Mutating a minibinder against a DUF1643 domain-containing protein

The target is a DUF1643 domain-containing protein from Mycobacteriaceae.

Target sequence: MTLTLDLHLPRLPRRLAHLPHIERDAEFSADRTYRHWLTRRWGTGPELMFVSLNPSDANEHRDDATTRRDMQFAEDFGYDAALLMNLYAGVSRDPEQLARMADPIGPETDARLDRAAAEHDVIVFAWGANADPARARAVATRLWRVAAATGGTVAVLGWTEDGQPRHPLRLRRDTPLQCLTASAHDDMRDVDPRWARLLSDSTVIEGPNLETAS

Starting binder sequence: MKRLTVTRISETIFRVKLYYVDDDGNPVLLMVLDIDMSLSEEENLEPKRNRLFKTMYPIAWDAALAMIEELMA

Folding the sequences together gives this model.
Amino acid sequence: MTLTLDLHLPRLPRRLAHLPHIERDAEFSADRTYRHWLTRRWGTGPELMFVSLNPSDANEHRDDATTRRDMQFAEDFGYDAALLMNLYAGVSRDPEQLARMADPIGPETDARLDRAAAEHDVIVFAWGANADPARARAVATRLWRVAAATGGTVAVLGWTEDGQPRHPLRLRRDTPLQCLTASAHDDMRDVDPRWARLLSDSTVIEGPNLETAS
Amino acid sequence: MKRLTVTRISETIFRVKLYYVDDDGNPVLLMVLDIDMSLSEEENLEPKRNRLFKTMYPIAWDAALAMIEELMA
């Protein structure tokens, strides 16, 4: 037997605009070609991890529009900090410049993503339509396995027309977070099929095999 | 709009699903979790997923508990 309830949740006031200070940090490679991570913290509670396409203008002192948007979403979802990481650690202002870099991913990026994912309960994929599909699948699948092994999950703020996780800019303020869960294997009919298209089919379909086996 | 469903899957276990219903009326599944009424609330918050749900959607958490009580009545 199933009960159903429709909820109209009010939008809570955002506190970020009224806080006197926010703790800011970032790590770059020595020549600043790569930004490995960027953090913002406004309380003692948990940190929400975002994975976008590549870093642009934000650093340890300065926010850009994406950073501010991620902080707003993180606060709305009950978090007190945001960790921003990327598919490509290479600093660039546009996808064409990124594509011309000799190594846009960077040599430390995958190991750093894996370590961060192991320390976070939710990893939000938010890289947009311009990601290389093979790179996106490889990172998404691996981070899903890492998160699931500790009882965590991966999530999106929505999907592009081509089935990629949407970038947070230009999303409505009340955009929900769509999580993928390991227990959903019993109810695979409800799981958005774009998860299977993004991830390895065996990862999503075989839910109980998501624990680290190798 | 959000839509919350609670399904009794065993004598003590209830499956909670939260959906976003878009402007066209299409439901999008946001989260799924199980609550075991043979356990305390503290024990039900040991699973990371249940803590995340309560953190992100505290009103929906309370509503789910009320709906479970209704199903058990």

Every structure and binding outcome here is a prediction from a modeled interface, not a measurement.

1. The binder's Lys2 sits in the opening loop, where it makes a backbone hydrogen bond with target Leu7 and rests against target Leu9. Would K2Q disrupt binding? No, predicted binding looks undisturbed. Gln2 keeps both contacts and adds a hydrogen bond to the backbone of Leu9, so the lysine's charge appears dispensable. The starting design remains the incumbent, the best so far and the base for the next candidate.

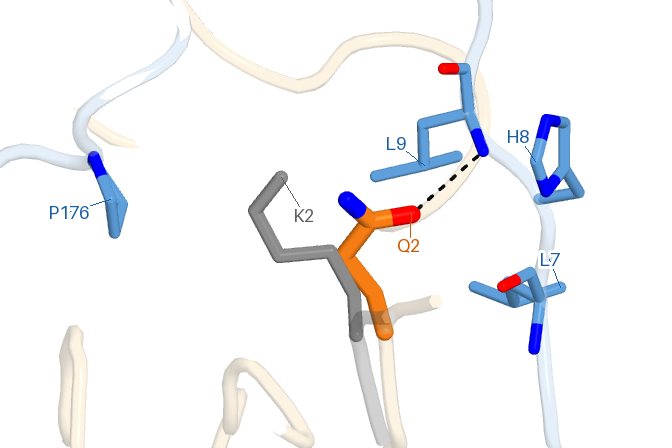
K2Q beside target Leu7, His8, Leu9 and Pro176, with the old side chain gray, the new one orange and target residues blue. Throughout, dashed lines are the polar contacts of just the one model drawn; some don't hold up in repeat predictions, and the text doesn't count them.

2. Next door, the binder's Met1 lies against target Asp6. Does M1E make a better binder, a worse one or an equivalent one? A worse one, by prediction. Glu1 contacts target His8 instead, possibly because its negative charge is unwelcome beside the aspartate. Met1 stays.

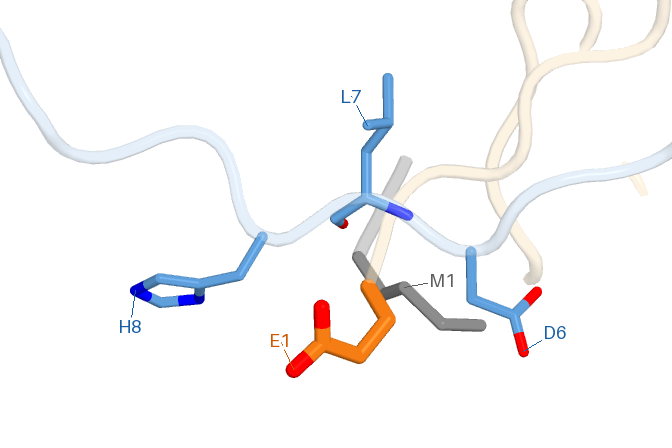
M1E with target Asp6, Leu7 and His8.

3. Leu52, in the binder's second helix, touches target Val122. Can the L52E candidate out-bind the incumbent? No, it is predicted to fall far short. Glu52 finds no stable partner and the binder shifts: its Arg15 and Lys17 trade salt bridges with target Asp186, Asp187 and Asp190 for ones with Asp121. A carboxylate is probably a poor match for a site with a hydrophobic valine and a neighboring acid.

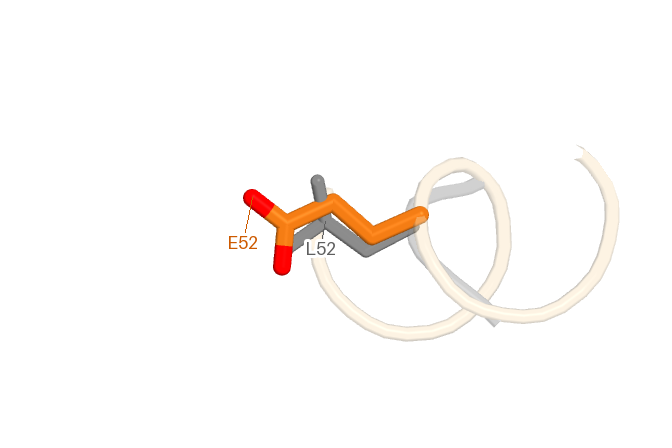
L52E, with the old binder laid onto the new pose and no target residue near enough to draw.

4. On the binder's third strand, Leu29 leans on target Asp190. Will L29S let the binder engage the target more strongly? No, much less strongly in the model. Ser29 only grazes the surface, and two polar links go: binder Lys17 to target Asp187, and binder Tyr19 to target Asp190. Leucine's bulk may help hold this acidic target loop where those side chains can reach it.

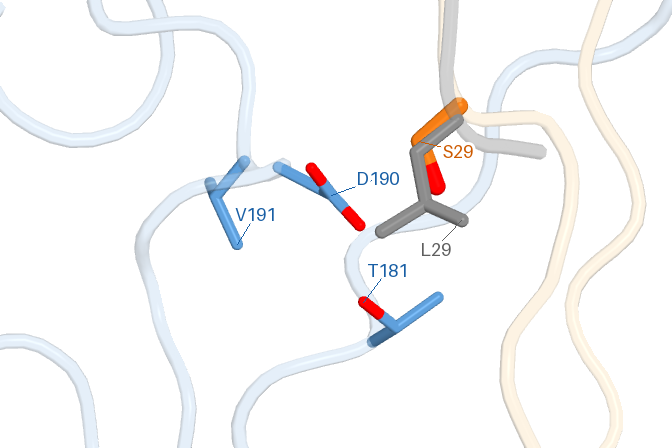
L29S with target Thr181, Asp190 and Val191.

5. L29F puts an aromatic ring in place of that same leucine beside target Asp190. What does it do to affinity? It lowers predicted affinity sharply. Phe29 contacts target Asp190 and Val191, yet the same two polar links break, as does the salt bridge from binder Arg15 to target Asp186. With both a smaller and a larger residue failing, the site seems to need something close to leucine's shape.

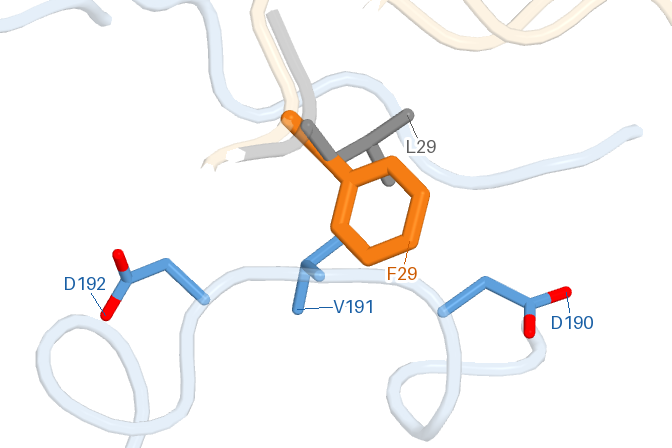
L29F with target Asp190, Val191 and Asp192.

6. The binder's Val28, on the third strand, touches target Gln178, while its Arg49, in the second helix, only brushes target Gly151, Thr181 and Ser183. On a budget that covers only improvements, does V28T+R49T qualify? It qualifies; predicted binding goes up, and this becomes the incumbent. Thr28 keeps the Gln178 contact. Thr49 hydrogen-bonds to target Thr153 and the Gly151 backbone and settles against Thr181. A short hydroxyl side chain plausibly suits this polar patch, though neither mutation is tested alone.

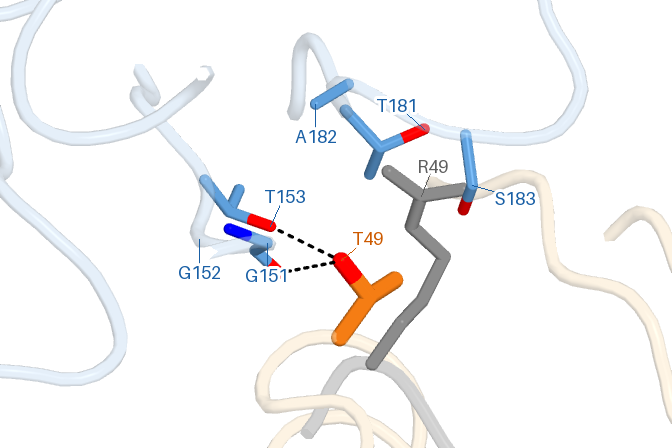
R49T with target Gly151, Gly152, Thr153, Thr181 and Ser183.

7. Arg8, on the binder's first strand, pairs through its backbone with target Met1, and Tyr20, on its second strand, rests on target Pro176. Would R8Y+Y20V disrupt binding? No, modeled binding is about the same, and the incumbent stays. Tyr8 preserves the backbone bond, which needs no particular side chain. Val20 hardly reaches Pro176, suggesting that close contact there is not essential.

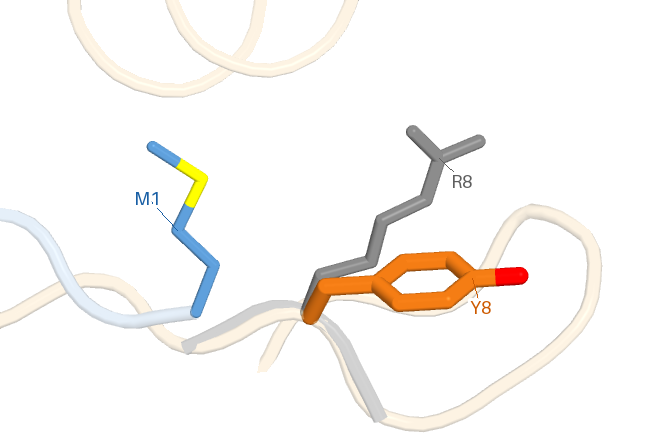
R8Y beside target Met1.

8. In the binder's third helix, Glu70 lies against target Leu3. Is the charge reversal E70K better, worse or equivalent? Equivalent in predicted binding, so it is not kept. Lys70 makes only a glancing contact with Leu3. The glutamate had no salt bridge to the target to lose, which may explain the indifference.

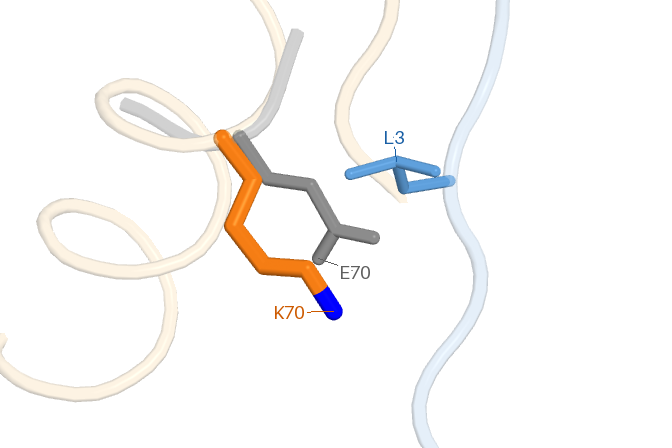
E70K beside target Leu3.

9. The binder's Leu4 shares a backbone hydrogen bond with target Leu5 and touches target Leu7, while Pro47, in another binder loop, has no lasting contact. Can L4N+P47N out-bind the incumbent? Yes, it is predicted to, and both mutations carry forward. Asn4 keeps the backbone bond, and Asn47 skims target Gly151. Binder Lys2 leaves target Leu7 and Leu9 for a salt bridge with Asp190, while binder Lys48 and Arg51 gain contacts with target His120 and Asp121, respectively. The benefit may come from these wider adjustments, and cannot be assigned to either mutation.

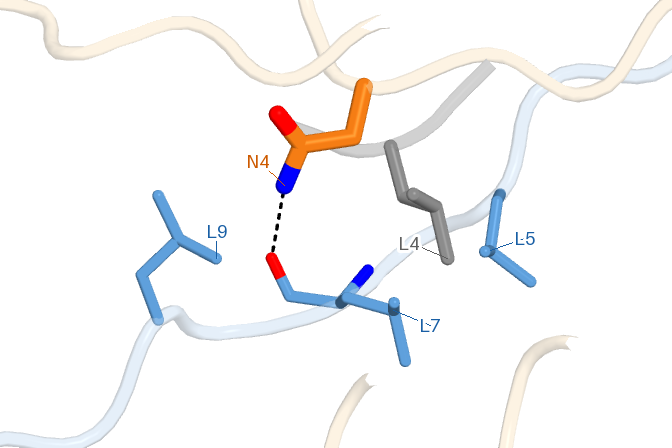
L4N with target Leu5, Leu7 and Leu9.

10. The binder's Leu52 now sits against target Tyr79, Val122 and Thr153, and its loop residue Tyr57 touches target Leu9. Will L52Y+Y57R let it engage more strongly? No, the prediction is far weaker binding. The pose shifts, Tyr52 ends up at target Asp76, and Arg57 has no consistent partner. The ring may be too big for the leucine's site, but losing the Tyr57 contact could also contribute.

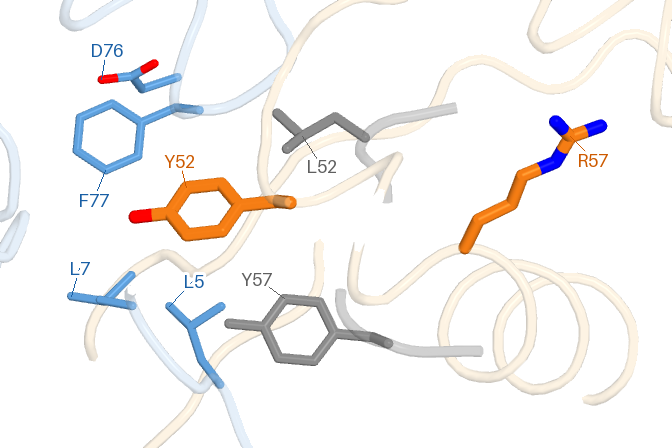
L52Y+Y57R with target Leu5, Leu7, Asp76 and Phe77, the old binder laid onto the new pose.

11. L52A cuts the binder's side chain facing target Tyr79, Val122 and Thr153 down to a methyl group. What does that do to affinity? It raises predicted affinity, giving a new incumbent. Ala52 itself makes only light contact, but binder Met56 now reaches target Tyr79, and binder Met31 reaches target Thr181. A small residue here probably lets the surrounding surface seat better.

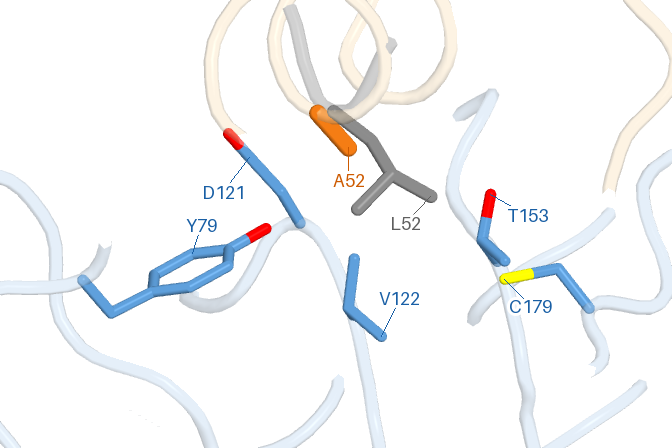
L52A with target Tyr79, Asp121, Val122, Thr153 and Cys179.

12. The binder's Ala52 just brushes target Tyr79, Asp121 and Val122. If only tighter binders are worth paying for, does A52I qualify? It doesn't; predicted binding goes down, and alanine stays. Ile52 presses against target Asp121, Val122 and Thr153, but binder Tyr20, Leu29 and Met31 lose their respective contacts with target Leu9, Val191 and Thr181. Bulk at this position seems to buy local contact at the expense of the broader fit.

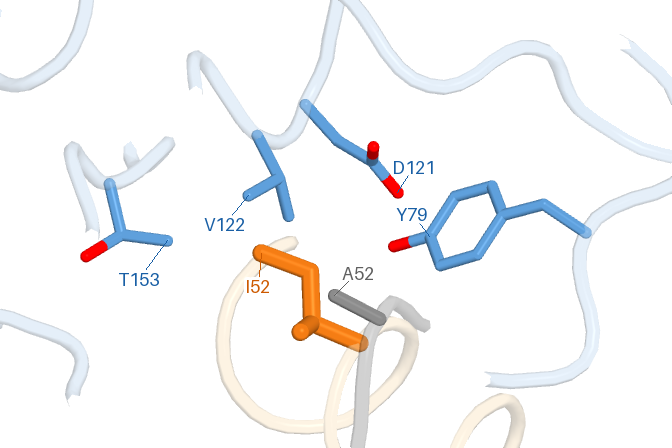
A52I with target Tyr79, Asp121, Val122 and Thr153.

13. In the incumbent, Arg8 is only in faint contact with target Met1. Would R8E disrupt binding? No, computed binding is essentially unchanged, and the mutation is set aside. Glu8 makes a backbone hydrogen bond with Met1, as tyrosine did, so side-chain charge appears to matter little here.

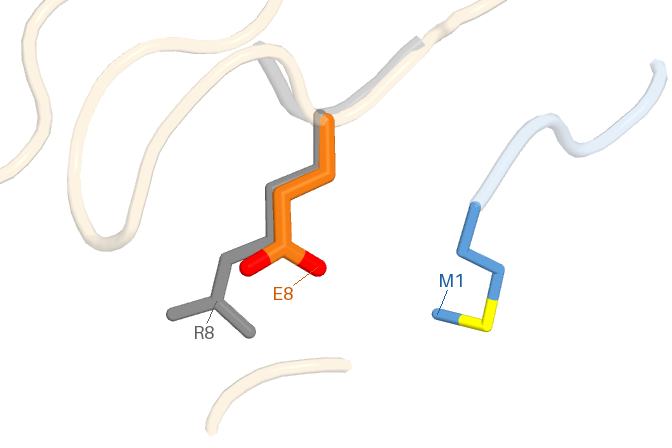
R8E beside target Met1.

14. Thr5, on the binder's first strand, grazes target Leu3 and Leu5, while Met56, in its second helix, nestles among target Phe77, Tyr79 and Leu177. Is T5V+M56L better, worse or equivalent? Equivalent, the model says, so the incumbent holds. Val5 remains peripheral, and Leu56 touches the same residues as the methionine. That hydrophobic patch seems to accept either side chain.

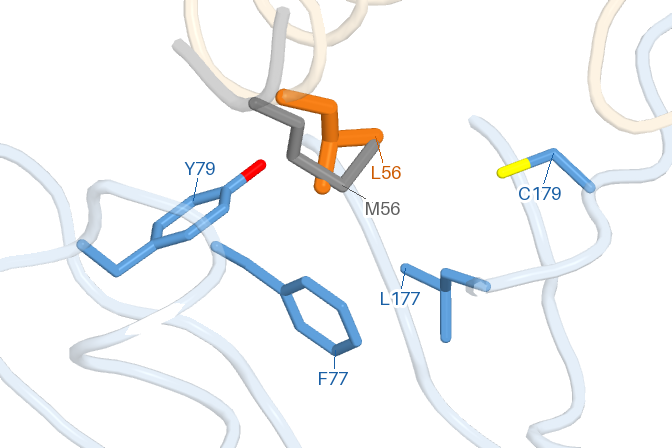
M56L with target Phe77, Tyr79, Leu177 and Cys179.

15. The binder's loop residue Arg3 touches target Thr4. Its Lys48, in the second helix, hydrogen-bonds to target Thr150 and the backbones of Ala118 and His120, and lies along Asp121, Gly151 and Gly152. Can R3V+K48G out-bind the incumbent? No, it ties in the prediction and is not kept. Val3 touches target Asp6, and Gly48 makes just a backbone bond with Gly151. Binder Met1 and Lys2 regain contacts with the target's N-terminal segment, which may offset the lost lysine network.

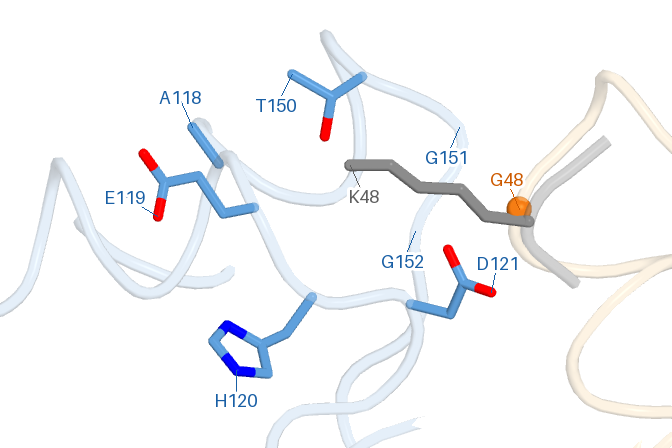
K48G with target Ala118, His120, Asp121, Thr150 and Gly151.

16. Lys17, on the binder's second strand, forms salt bridges with target Asp187 and Asp190. Will K17Y make the binder engage more strongly? No, about as strongly in the model, so Lys17 stays. Tyr17 hydrogen-bonds to Asp187 and lies against target Arg189, while binder Arg15 picks up a salt bridge to Asp187. One set of polar contacts apparently substitutes for another.

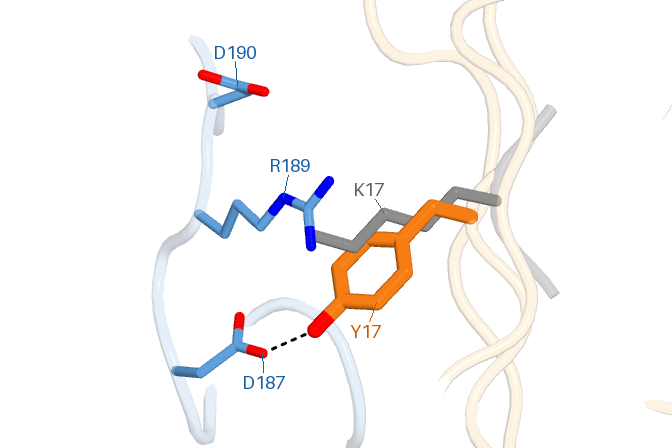
K17Y with target Asp187, Arg189 and Asp190.

17. The binder's Arg8 and its third-helix Ala64 lightly touch target Met1 and Leu5, respectively. What does R8M+A64V do to affinity? Nothing meaningful; predicted affinity holds steady, and the incumbent remains. Met8 makes the familiar backbone bond and Val64 reaches target Leu7, but binder Tyr20 and Met31 lose contact with target Leu9 and Thr181. The gains and losses may simply cancel.

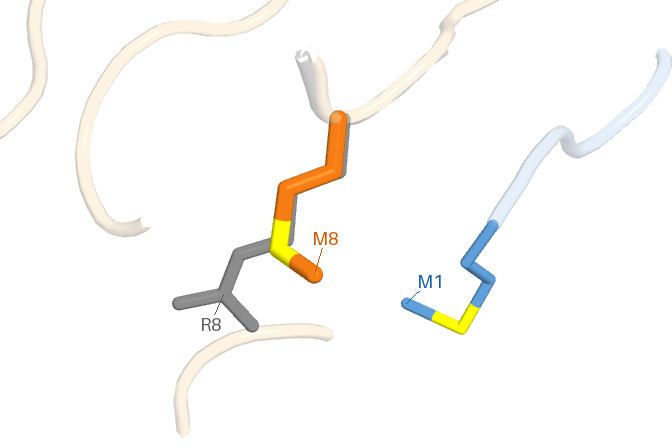
R8M beside target Met1.

18. The incumbent's Lys2 hardly reaches target Asp190, while its Lys17 bridges to both Asp187 and Asp190. With a budget for improvements only, does K2R+K17I qualify? It doesn't; predicted binding is flat. Arg2 makes a backbone bond with target Leu7 and rests on Leu9, whereas Ile17 has no stable contact. New interactions, including a salt bridge from binder Arg3 to target Asp6, may make up for the missing ones.

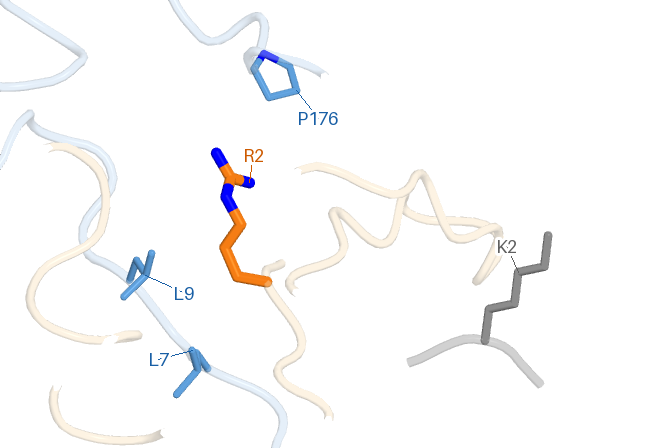
K2R with target Leu7, Leu9 and Pro176, the old binder laid onto the new pose.

The best design overall is candidate 11, which carries L4N+V28T+P47N+R49T+L52A. Its predicted binding ranks far above that of the start, and its interface is modeled with confidence.

Final binder sequence: MKRNTVTRISETIFRVKLYYVDDDGNPTLLMVLDIDMSLSEEENLENKTNRAFKTMYPIAWDAALAMIEELMA

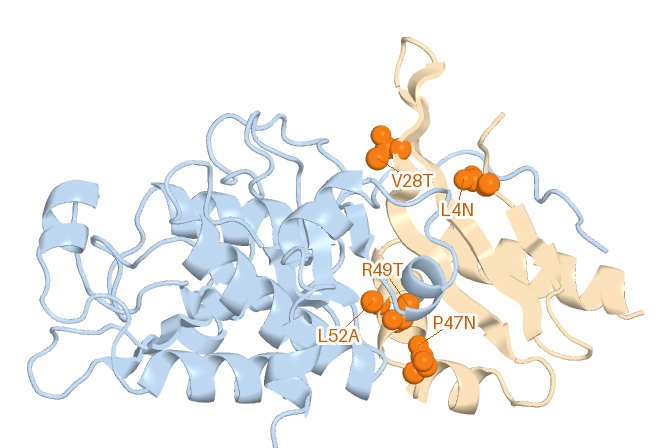
The final complex, with the target pale blue, the binder pale orange and side chains that differ from the start as orange spheres.

The predictions favor a binder that meets the target's exposed backbone with its own: binder Val6 pairs with target Leu3, Leu30 with target Cys179, and Thr49 with target Gly151. Threonine at 49 also hydrogen-bonds to target Thr153, though its benefit is seen only together with Thr28, just as asparagines at 4 and 47 are favored only as a pair. Binder position 56 covers target Phe77, Tyr79 and Leu177, and methionine or leucine appears to serve.

The clearest preferences concern size. At binder position 52, alanine does better than leucine or isoleucine despite touching less. At position 29, leucine does far better than serine or phenylalanine, perhaps by supporting the polar contacts around target Asp190, including the hydrogen bond from binder Tyr19. Binder positions 2, 8 and 70 are tolerant, and even the well-connected Lys17 and Lys48 can be replaced in candidates that gain contacts elsewhere.

The models argue against glutamate at binder position 1 or 52, each near a target aspartate, against bulk at 52, and against shrinking or enlarging Leu29. They favor side chains that let the whole interface fit, even when those side chains make little contact themselves.